Designing a minibinder against a Paraburkholderia NYN domain-containing protein

One arginine, in a loop of the target, sat among acidic, aromatic and aliphatic side chains of the starting binder. The target was an NYN domain-containing protein from Paraburkholderia, and the binder was a helical miniprotein of 86 residues.

Target: MNTVWIVDGTYLAAALNDGASIEMIANMERKLVAAQGAPMKHSLYFDLSRDVDQDLAGPLFSGLRSNRLRTPFDVRLVPLSATANEAACCDARRLLAVETAVEAVRFAAESDCDRLVLTAADAALEPAISAVRLRYSKELWLYIAHSERAAVLESFADRVIWLDS

Starting binder: MSEFLSKYVKKLIKKIDEAAKTGKFNLDVDDYKDLTKEQKEELLKAEQEIKKLAQKKYKDNPKMQKQLKEFGELLNVTKEVIEEEN

Co-folded model of the target and the binder:
Amino acid sequence: MNTVWIVDGTYLAAALNDGASIEMIANMERKLVAAQGAPMKHSLYFDLSRDVDQDLAGPLFSGLRSNRLRTPFDVRLVPLSATANEAACCDARRLLAVETAVEAVRFAAESDCDRLVLTAADAALEPAISAVRLRYSKELWLYIAHSERAAVLESFADRVIWLDS
Amino acid sequence: MSEFLSKYVKKLIKKIDEAAKTGKFNLDVDDYKDLTKEQKEELLKAEQEIKKLAQKKYKDNPKMQKQLKEFGELLNVTKEVIEEEN
């Protein structure tokens, strides 16, 4: 079974007391591999960045993209101006949700994708997740925290895995 | 292997010293490509020692401490992945 894992880094930052780290993400990967009995075919990591080039080259995101992981992540950073106000931050989060939704649907439309694992809770993803399940008939797992529930998205899930258990 | 390790160690030390000046700690994504398990183990040991020395050298540099912490987290993950190899 071919699985695509999509991670919203802003969701992890909200859901975790210490924020996302490469150790936390690697631990989540290990649990997913154990739960499905195979490594991910593709892994995507979305986040906001005030300095895209520097962040991509830095230890966190270069590590996520490296062959030091079982399945390296395709890291997608949405730029956020260093001087961004609240409205600009809100717009950047909306763009991140749009890009997340686009990739979810794109993979769900592929014949070699059987399952989507989603680490995100943004209700704006509902139309994409509905298409994954109802239009493309692909399996959906959510990998989320009790502290940041995804009530709308949970109604579509075949399985929920808890990152804070 | 010894010659590879020496080249990598010099490169990493240079990157860390440059990062302390510029604030930009850049890693090579392909640093583990095509290595044997034994080569990965040797490299990991060297990287852990370099991180420890850099933490002491730049103890008064908060940006560097944060980047070295993130590098250390990567080394911990690398150790677990290597240990899971047959």
């Amino acid at each position: 079974m071919n699985t695509v894992w999509i991670v919203d880094g802003t969701y992890l930052a909200a859901a975790l007391n210490d924020g996302a780290s490469i150790e936390m993400i690697a631990n989540m990967e290990r649990k997913l591999v154990a739960a499905q009995g195979a490594p991910m075919k593709h892994s995507l990591y979305f986040d906001l960045s005030r300095d895209v080039d520097q962040d991509l080259a830095g230890p966190l995101f270069s590590g996520l993209r490296s062959n030091r992981l079982r399945t390296p992540f395709d890291v997608r950073l949405v730029p956020l101006s260093a001087t961004a106000n609240e409205a600009a931050c809100c717009d950047a989060r909306r763009l991140l949700a749009v890009e997340t939704a686009v990739e979810a649907v794109r993979f769900a439309a592929e014949s070699d994708c059987d399952r989507l694992v989603l680490t995100a809770a943004d209700a704006a993803l509902e139309p994409a997740i509905s298409a994954v399940r109802l239009r493309y008939s692909k399996e959906l797992w959510l990998y989320i925290a009790h502290s940041e529930r995804a009530a709308v998205l949970e109604s579509f899930a075949d399985r929920v895995i808890w990152l804070d258990s | 292997m010894s010659e590879f390790l020496s080249k990598y160690v010099k490169k990493l030390i240079k990157k860390i010293d440059e990062a302390a000046k510029t604030g930009k700690f850049n890693l090579d994504v392909d640093d583990y490509k095509d290595l044997t398990k034994e080569q990965k183990e040797e490299l990991l040991k060297a990287e852990q020692e370099i991180k420890k020395l850099a933490q002491k050298k730049y103890k008064d540099n908060p940006k560097m401490q944060k980047q070295l912490k993130e590098f250390g987290e990567l080394l911990n993950v690398t150790k677990e992945v290597i240990e899971e190899e047959n």

That arginine was Arg68. Elsewhere, a binder loop lay across the target's Ala57 and Pro59, and the binder's third helix ran past the target's Ile22, Glu23 and Arg30. Every structure and outcome here came from a model's predictions, and none was measured. Each round made substitutions in the baseline, the best binder so far.

Round 1. Asn26 went to Gly, Gln67 to Phe, Val81 to Ile and Glu84 to Lys. On the target, these had respectively touched Ala57, touched Pro59, grazed Arg68 and formed a salt bridge with Arg30. The model judged the variant far less likely to bind and could not place it reliably. Putting lysine near arginine may have contributed.

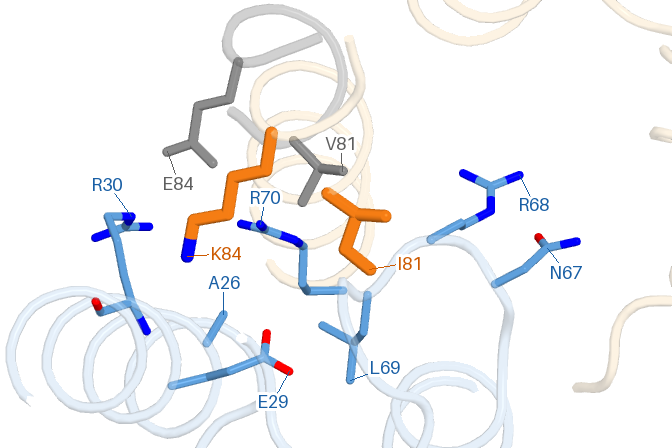
Val81 to Ile and Glu84 to Lys, overlaid on the baseline pose near target Arg30 and Arg68, with old side chains gray, new ones orange and target residues blue. Only one of the repeated predictions is pictured each time, with dashes for its possible hydrogen bonds; the text goes by what most predictions agree on, which may be fewer bonds.

Round 2. A single loop substitution, Tyr32 to Asp, replaced a ring that had rested against the target's Arg68. Binding became more likely, by the model, and this design became the baseline. Asp32 formed a salt bridge with Arg68, and binder Glu80 gained one with target Arg70, so better charge pairing probably helped in this setting.

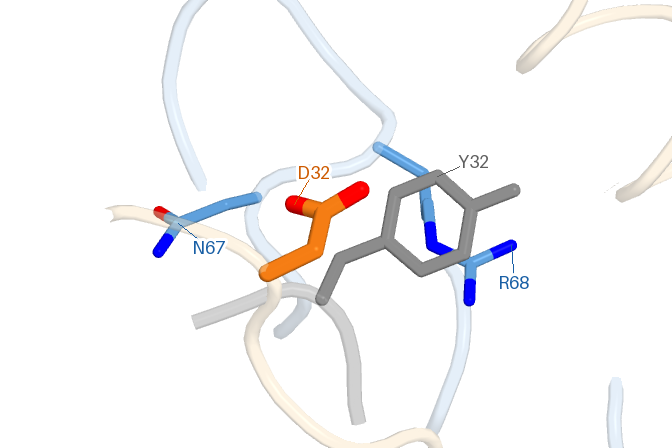
Tyr32 to Asp beside target Asn67 and Arg68.

Round 3. In the third helix, Glu73 went to Lys, Val77 to Lys and Glu84 to Asn. Glu73 had sat against the target's like-charged Glu23, Val77 against its Glu23 and Ala26, and Glu84 now paired with its Arg70. The predicted chance of binding fell steeply, and no dependable complex emerged. A charged lysine may have fitted poorly in valine's snug position.

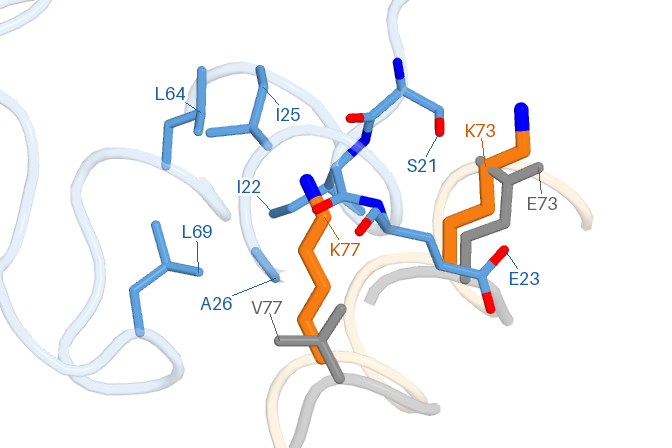
Val77 to Lys and Glu73 to Lys, overlaid near target Glu23 and Ala26.

Round 4. The substitutions were Lys15 to Arg, Phe25 to Leu, Val29 to Ala and Glu73 to Gln. Lys15 had made no lasting contact, while Phe25 had touched the target's Pro59, Val29 its Ser66 and Arg68, and Glu73 its Glu23. The model found this version more likely to bind, and all four were kept. Leu25 only brushed the target, Ala29 met its Arg65, and binder Asn26 gained a hydrogen bond to its Gln54. Gln73 stayed against Glu23 without the repulsion, a plausible benefit that was not tested alone.

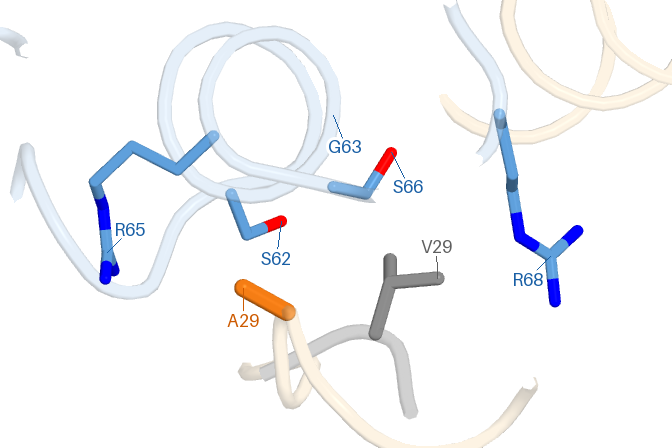
Val29 to Ala near target Arg65, Ser66 and Arg68.

Round 5. Phe4 went to Trp, Asp32 to Tyr and Gln67 to Glu. Phe4 had lacked a steady partner, Asp32 had paired with target Arg68, and Gln67 had grazed target Pro59. This combination was rated much less likely to bind, with no settled position on the target. The loss of aspartate's charge was one suspect.

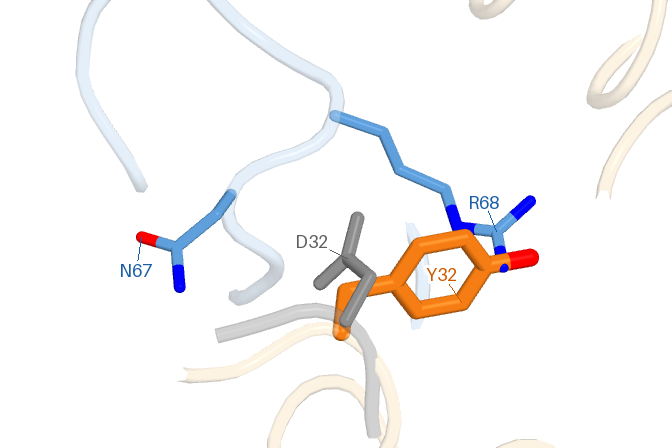
Asp32 to Tyr, overlaid beside target Asn67 and Arg68.

Round 6. Next came Tyr8 to Lys, Asn26 to Lys, Glu47 to Thr and Glu84 to Asn. Tyr8 had brushed the target's Arg68, Asn26 had contacted its Gln54 and Ala57, and the glutamates had paired with its Arg68 and Arg70. Binding looked far less likely to the model, which found no convincing arrangement. Removing acids while adding lysines probably suited this arginine-rich surface badly.

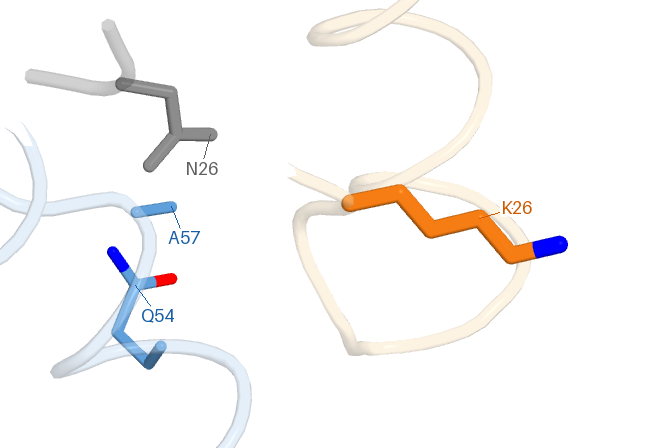
Asn26 to Lys, overlaid near target Gln54 and Ala57.

Round 7. Asn26 went to Glu, Leu43 to Phe and Glu70 to Phe. Asn26 had hydrogen-bonded to the target's Gln54, Leu43 had skimmed its Arg68, and Glu70 had leaned on its Pro59. The modelled likelihood of binding dropped sharply. Phe70 still met Pro59, but the Gln54 bond vanished, Phe43 had no steady contact, and binder Thr78 no longer packed against Arg68. Those losses may have added up.

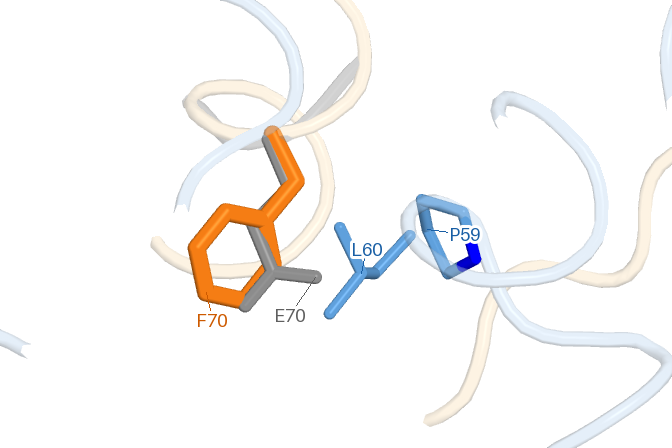
Glu70 to Phe beside target Pro59 and Leu60.

Round 8. This round combined Leu25 to Phe, Ala29 to Ile, Glu41 to Lys and Asn76 to Glu. Leu25 had brushed the target around Pro59, Ala29 had touched its Arg65, Glu41 had lacked a partner, and Asn76 had hydrogen-bonded to its Glu23. By the model, the result was far less likely to bind. Phe25 rested on Pro59 and Ile29 on target Ser66 and Arg68, but the hydrogen bonds to Glu23 and Gln54 were gone. Glu76 probably repelled the acid that asparagine had engaged.

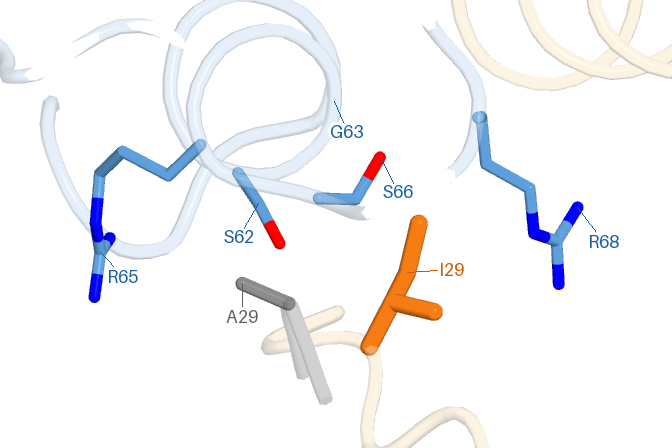
Ala29 to Ile near target Arg65, Ser66 and Arg68.

Round 9. The third helix received Leu74 to Val, Leu75 to Tyr and Glu80 to Asp. Leu74 had nestled among the target's Ile22, Gly63 and Arg68, Leu75 had grazed that arginine, and Glu80 had bridged its Arg30 and Arg70. Predicted binding became much less likely, and the placement was uncertain. The shorter side chains at 74 and 80 may have failed to reach their partners.

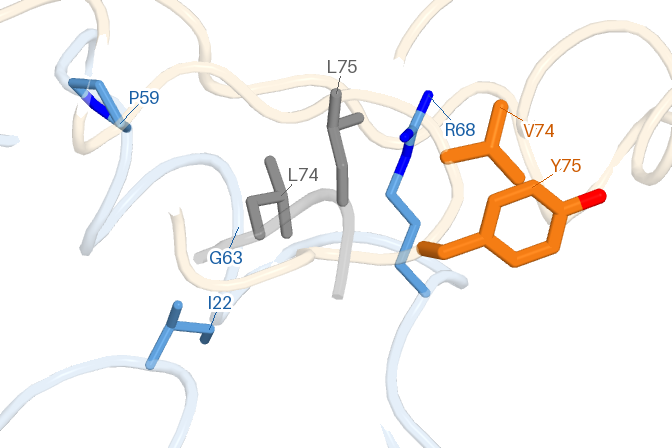
Leu74 to Val and Leu75 to Tyr, overlaid near target Ile22, Gly63 and Arg68.

Round 10. Glu47 went to Asp, Glu70 to Pro, Val77 to Ala and Glu80 to Arg. Their target partners had been, in order, Arg68, Pro59, the patch around Ile22, and both Arg30 and Arg70. The model put the chance of binding far below the baseline's and offered no trustworthy complex. Proline within a helix and arginine facing arginines were both plausible causes.

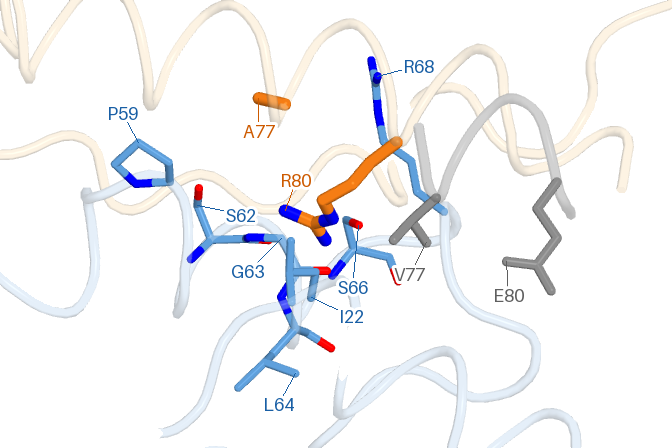
Val77 to Ala and Glu80 to Arg, overlaid with target Ile22, Gly63 and Arg68 in view.

Round 11. The substitutions were Asn26 to Trp, Asn76 to His and Glu84 to Gln. The asparagines had hydrogen-bonded to the target's Gln54 and Glu23, and Glu84 had paired with its Arg70. This design came out much less likely to bind in the model, without a clear docking position. Bulkier rings and a lost charge could have disturbed those polar contacts.

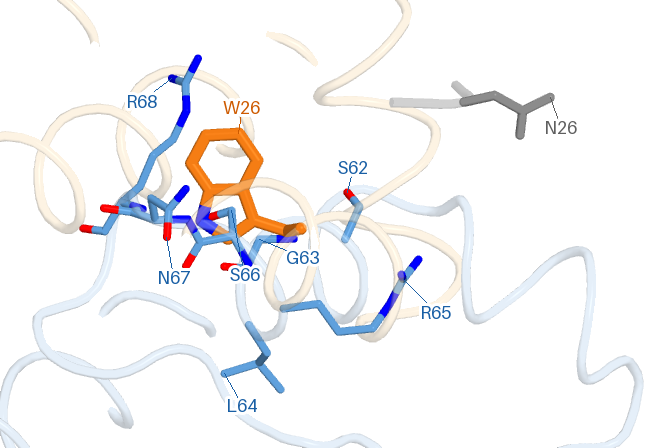
Asn26 to Trp, overlaid with target Ser62, Arg65 and Arg68 in view.

Round 12. Asp32 to Tyr was tried alone, replacing a salt-bridge partner of target Arg68. The model considered binding far less likely and could not settle on a complex. This baseline apparently depended on the aspartate, and the substitution could by itself have accounted for round 5.

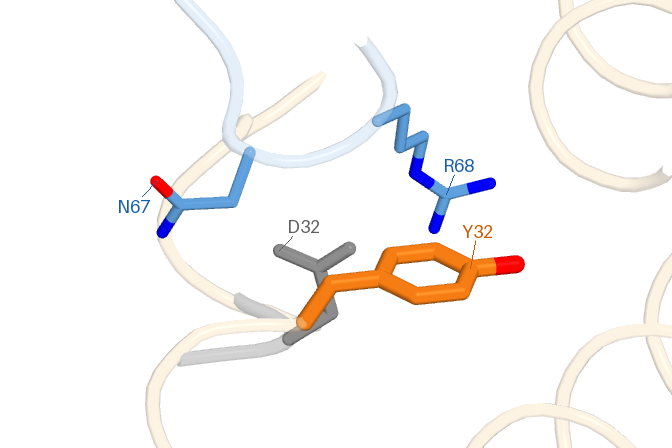
Asp32 to Tyr, overlaid next to target Asn67 and Arg68.

Round 13. Gln67 to Glu was also tried alone, at a third-helix position that had grazed target Pro59. The predicted likelihood of binding was essentially unchanged, and the baseline kept Gln67. Glutamate made the same glancing contact, suggesting that charge mattered little at this edge.

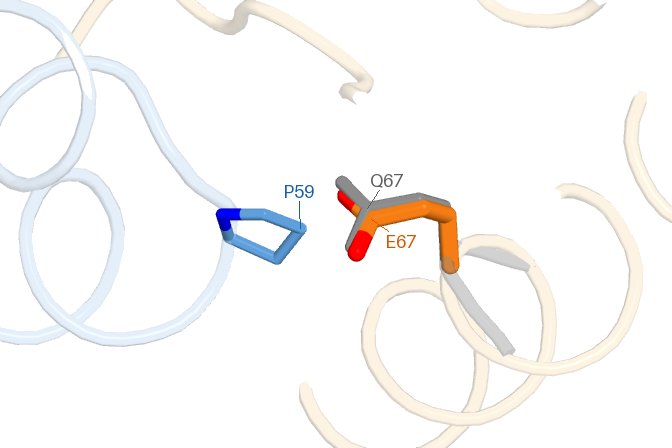
Gln67 to Glu beside target Pro59.

Round 14. Glu70 went to Leu, Phe71 to Tyr, Gln73 to Val and Glu80 to Asp. Glu70 and, faintly, Phe71 had touched the target's Pro59, Gln73 its Glu23, and Glu80 its Arg30 and Arg70. The computed prospect of binding fell a long way, leaving no reliable structure. Asp80 recurred from round 9, hinting that reach mattered, though it was never isolated.

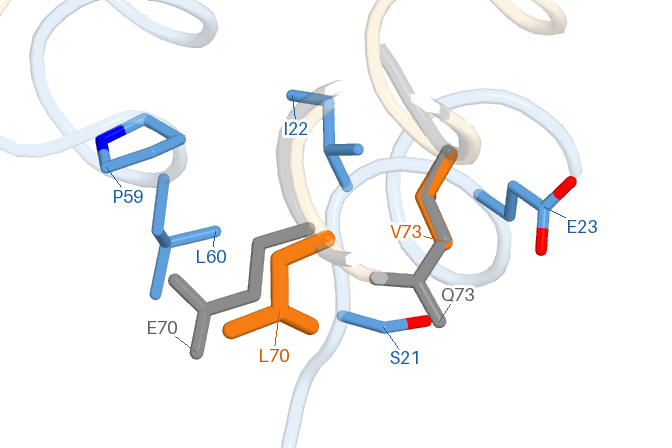
Glu70 to Leu and Gln73 to Val, overlaid near target Glu23 and Pro59.

Round 15. Tyr8 went to Glu, Asn26 to Asp, Lys51 to His and Glu83 to Ala. Tyr8 had skimmed target Arg68, Asn26 had engaged target Gln54 and Ala57, and the others had lacked steady contacts. The variant was far less likely to bind, by the model. Asp26 lost the Gln54 bond and took over binder Leu27's backbone hydrogen bond to Ala57. Leu27 bonded to target Ser62 instead, and binder Ala29 left target Arg65. The loop appeared to have slipped along the surface, possibly explaining the drop.

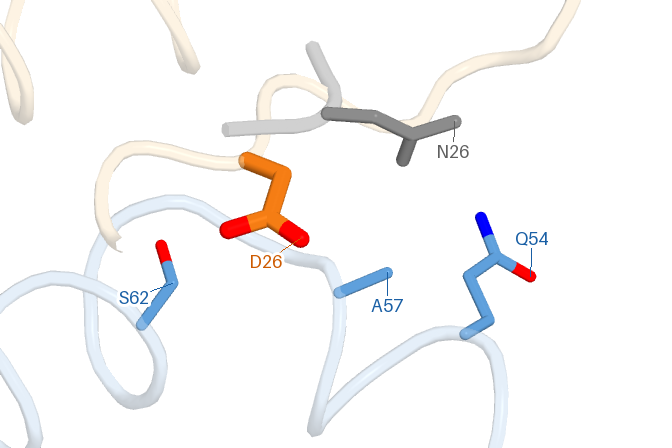
Asn26 to Asp near target Gln54, Ala57 and Ser62.

Round 16. Phe4 went to Trp, Asp32 to Tyr and Glu85 to Met. Only Asp32 had held a steady contact, its salt bridge with target Arg68. The model rated the design more likely to bind, and it became the baseline. Tyr32 lay against the target's Asn67 and Arg68, binder Lys40 hydrogen-bonded to the Asn67 backbone, and binder Ala29 added contacts with target Ser62 and Ser66, although binder Thr78 lost its packing on Arg68. Given round 12, Trp4, Met85 or both apparently changed how tyrosine was accommodated. Neither touched the target steadily, so the contacts did not explain how.

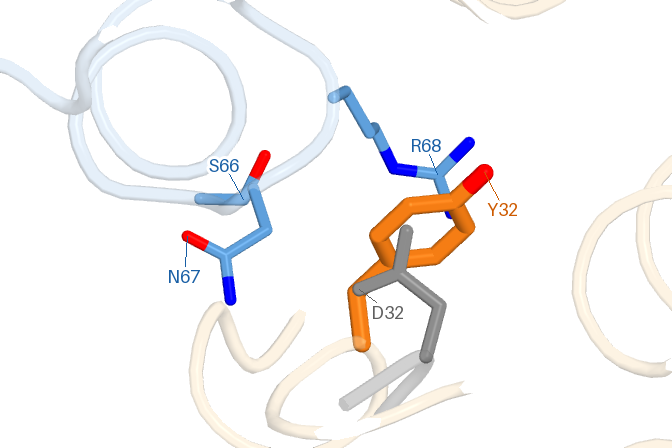
Asp32 to Tyr near target Ser66, Asn67 and Arg68.

Round 17. Leu25 went to Tyr, Asp34 to Glu, Lys40 to Ala and Leu74 to Val. Leu25 had touched the target's Pro59, Asp34 had grazed its Asn67, Lys40 had bonded to that residue's backbone, and Leu74 had sat among its Ile22, Gly63 and Arg68. Binding was predicted to be much less likely, with no secure placement. Removing lysine's hydrogen bond and shortening Leu74 may both have contributed.

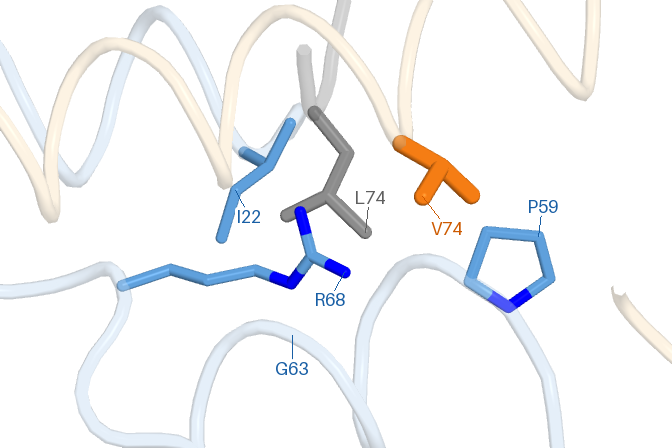
Leu74 to Val, overlaid near target Ile22, Gly63 and Arg68.

The best design came from round 16. It had a confidently predicted interface and was, by the model, far more likely to bind than the start. It carried Phe4 to Trp, Lys15 to Arg, Phe25 to Leu, Val29 to Ala, Glu73 to Gln and Glu85 to Met, with position 32 back at tyrosine.

Final binder: MSEWLSKYVKKLIKRIDEAAKTGKLNLDADDYKDLTKEQKEELLKAEQEIKKLAQKKYKDNPKMQKQLKEFGQLLNVTKEVIEEMN

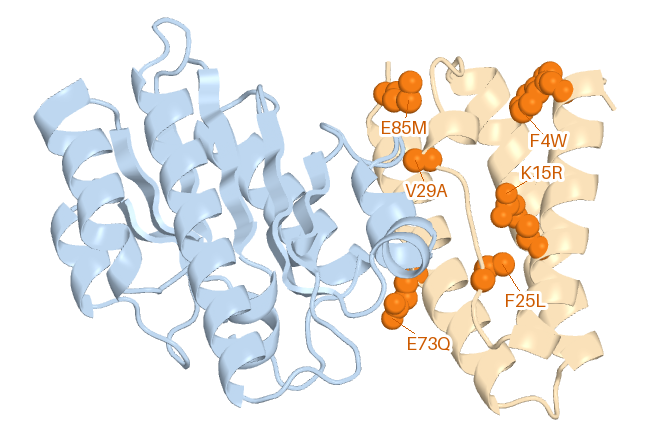
The final complex, with the target pale blue, the binder pale orange and side chains that differ from the start shown as orange spheres.

What did this target want from a binder? The predictions favored acids facing its arginines, with binder Glu47 at Arg68, Glu80 between Arg30 and Arg70, and Glu84 at Arg70. They favored aliphatic packing from binder Leu74 and Val77 around target Ile22, and neutral amides, Gln73 and Asn76, beside target Glu23. In the binder's loop, the preferred design had Leu25 and Leu27 on target Pro59, Asn26 and the Leu27 backbone at target Ala57, and a small Ala29 by target Arg65. Position 32 could meet Arg68 with aspartate or tyrosine, depending on the rest of the sequence.

The predictions disfavored combinations that put positive charge near the target's arginines, shortened binder Leu74 or Glu80, or replaced binder Asn26, Asn76 or Val77. Those substitutions always came with others, so each warning remained an inference about the individual position.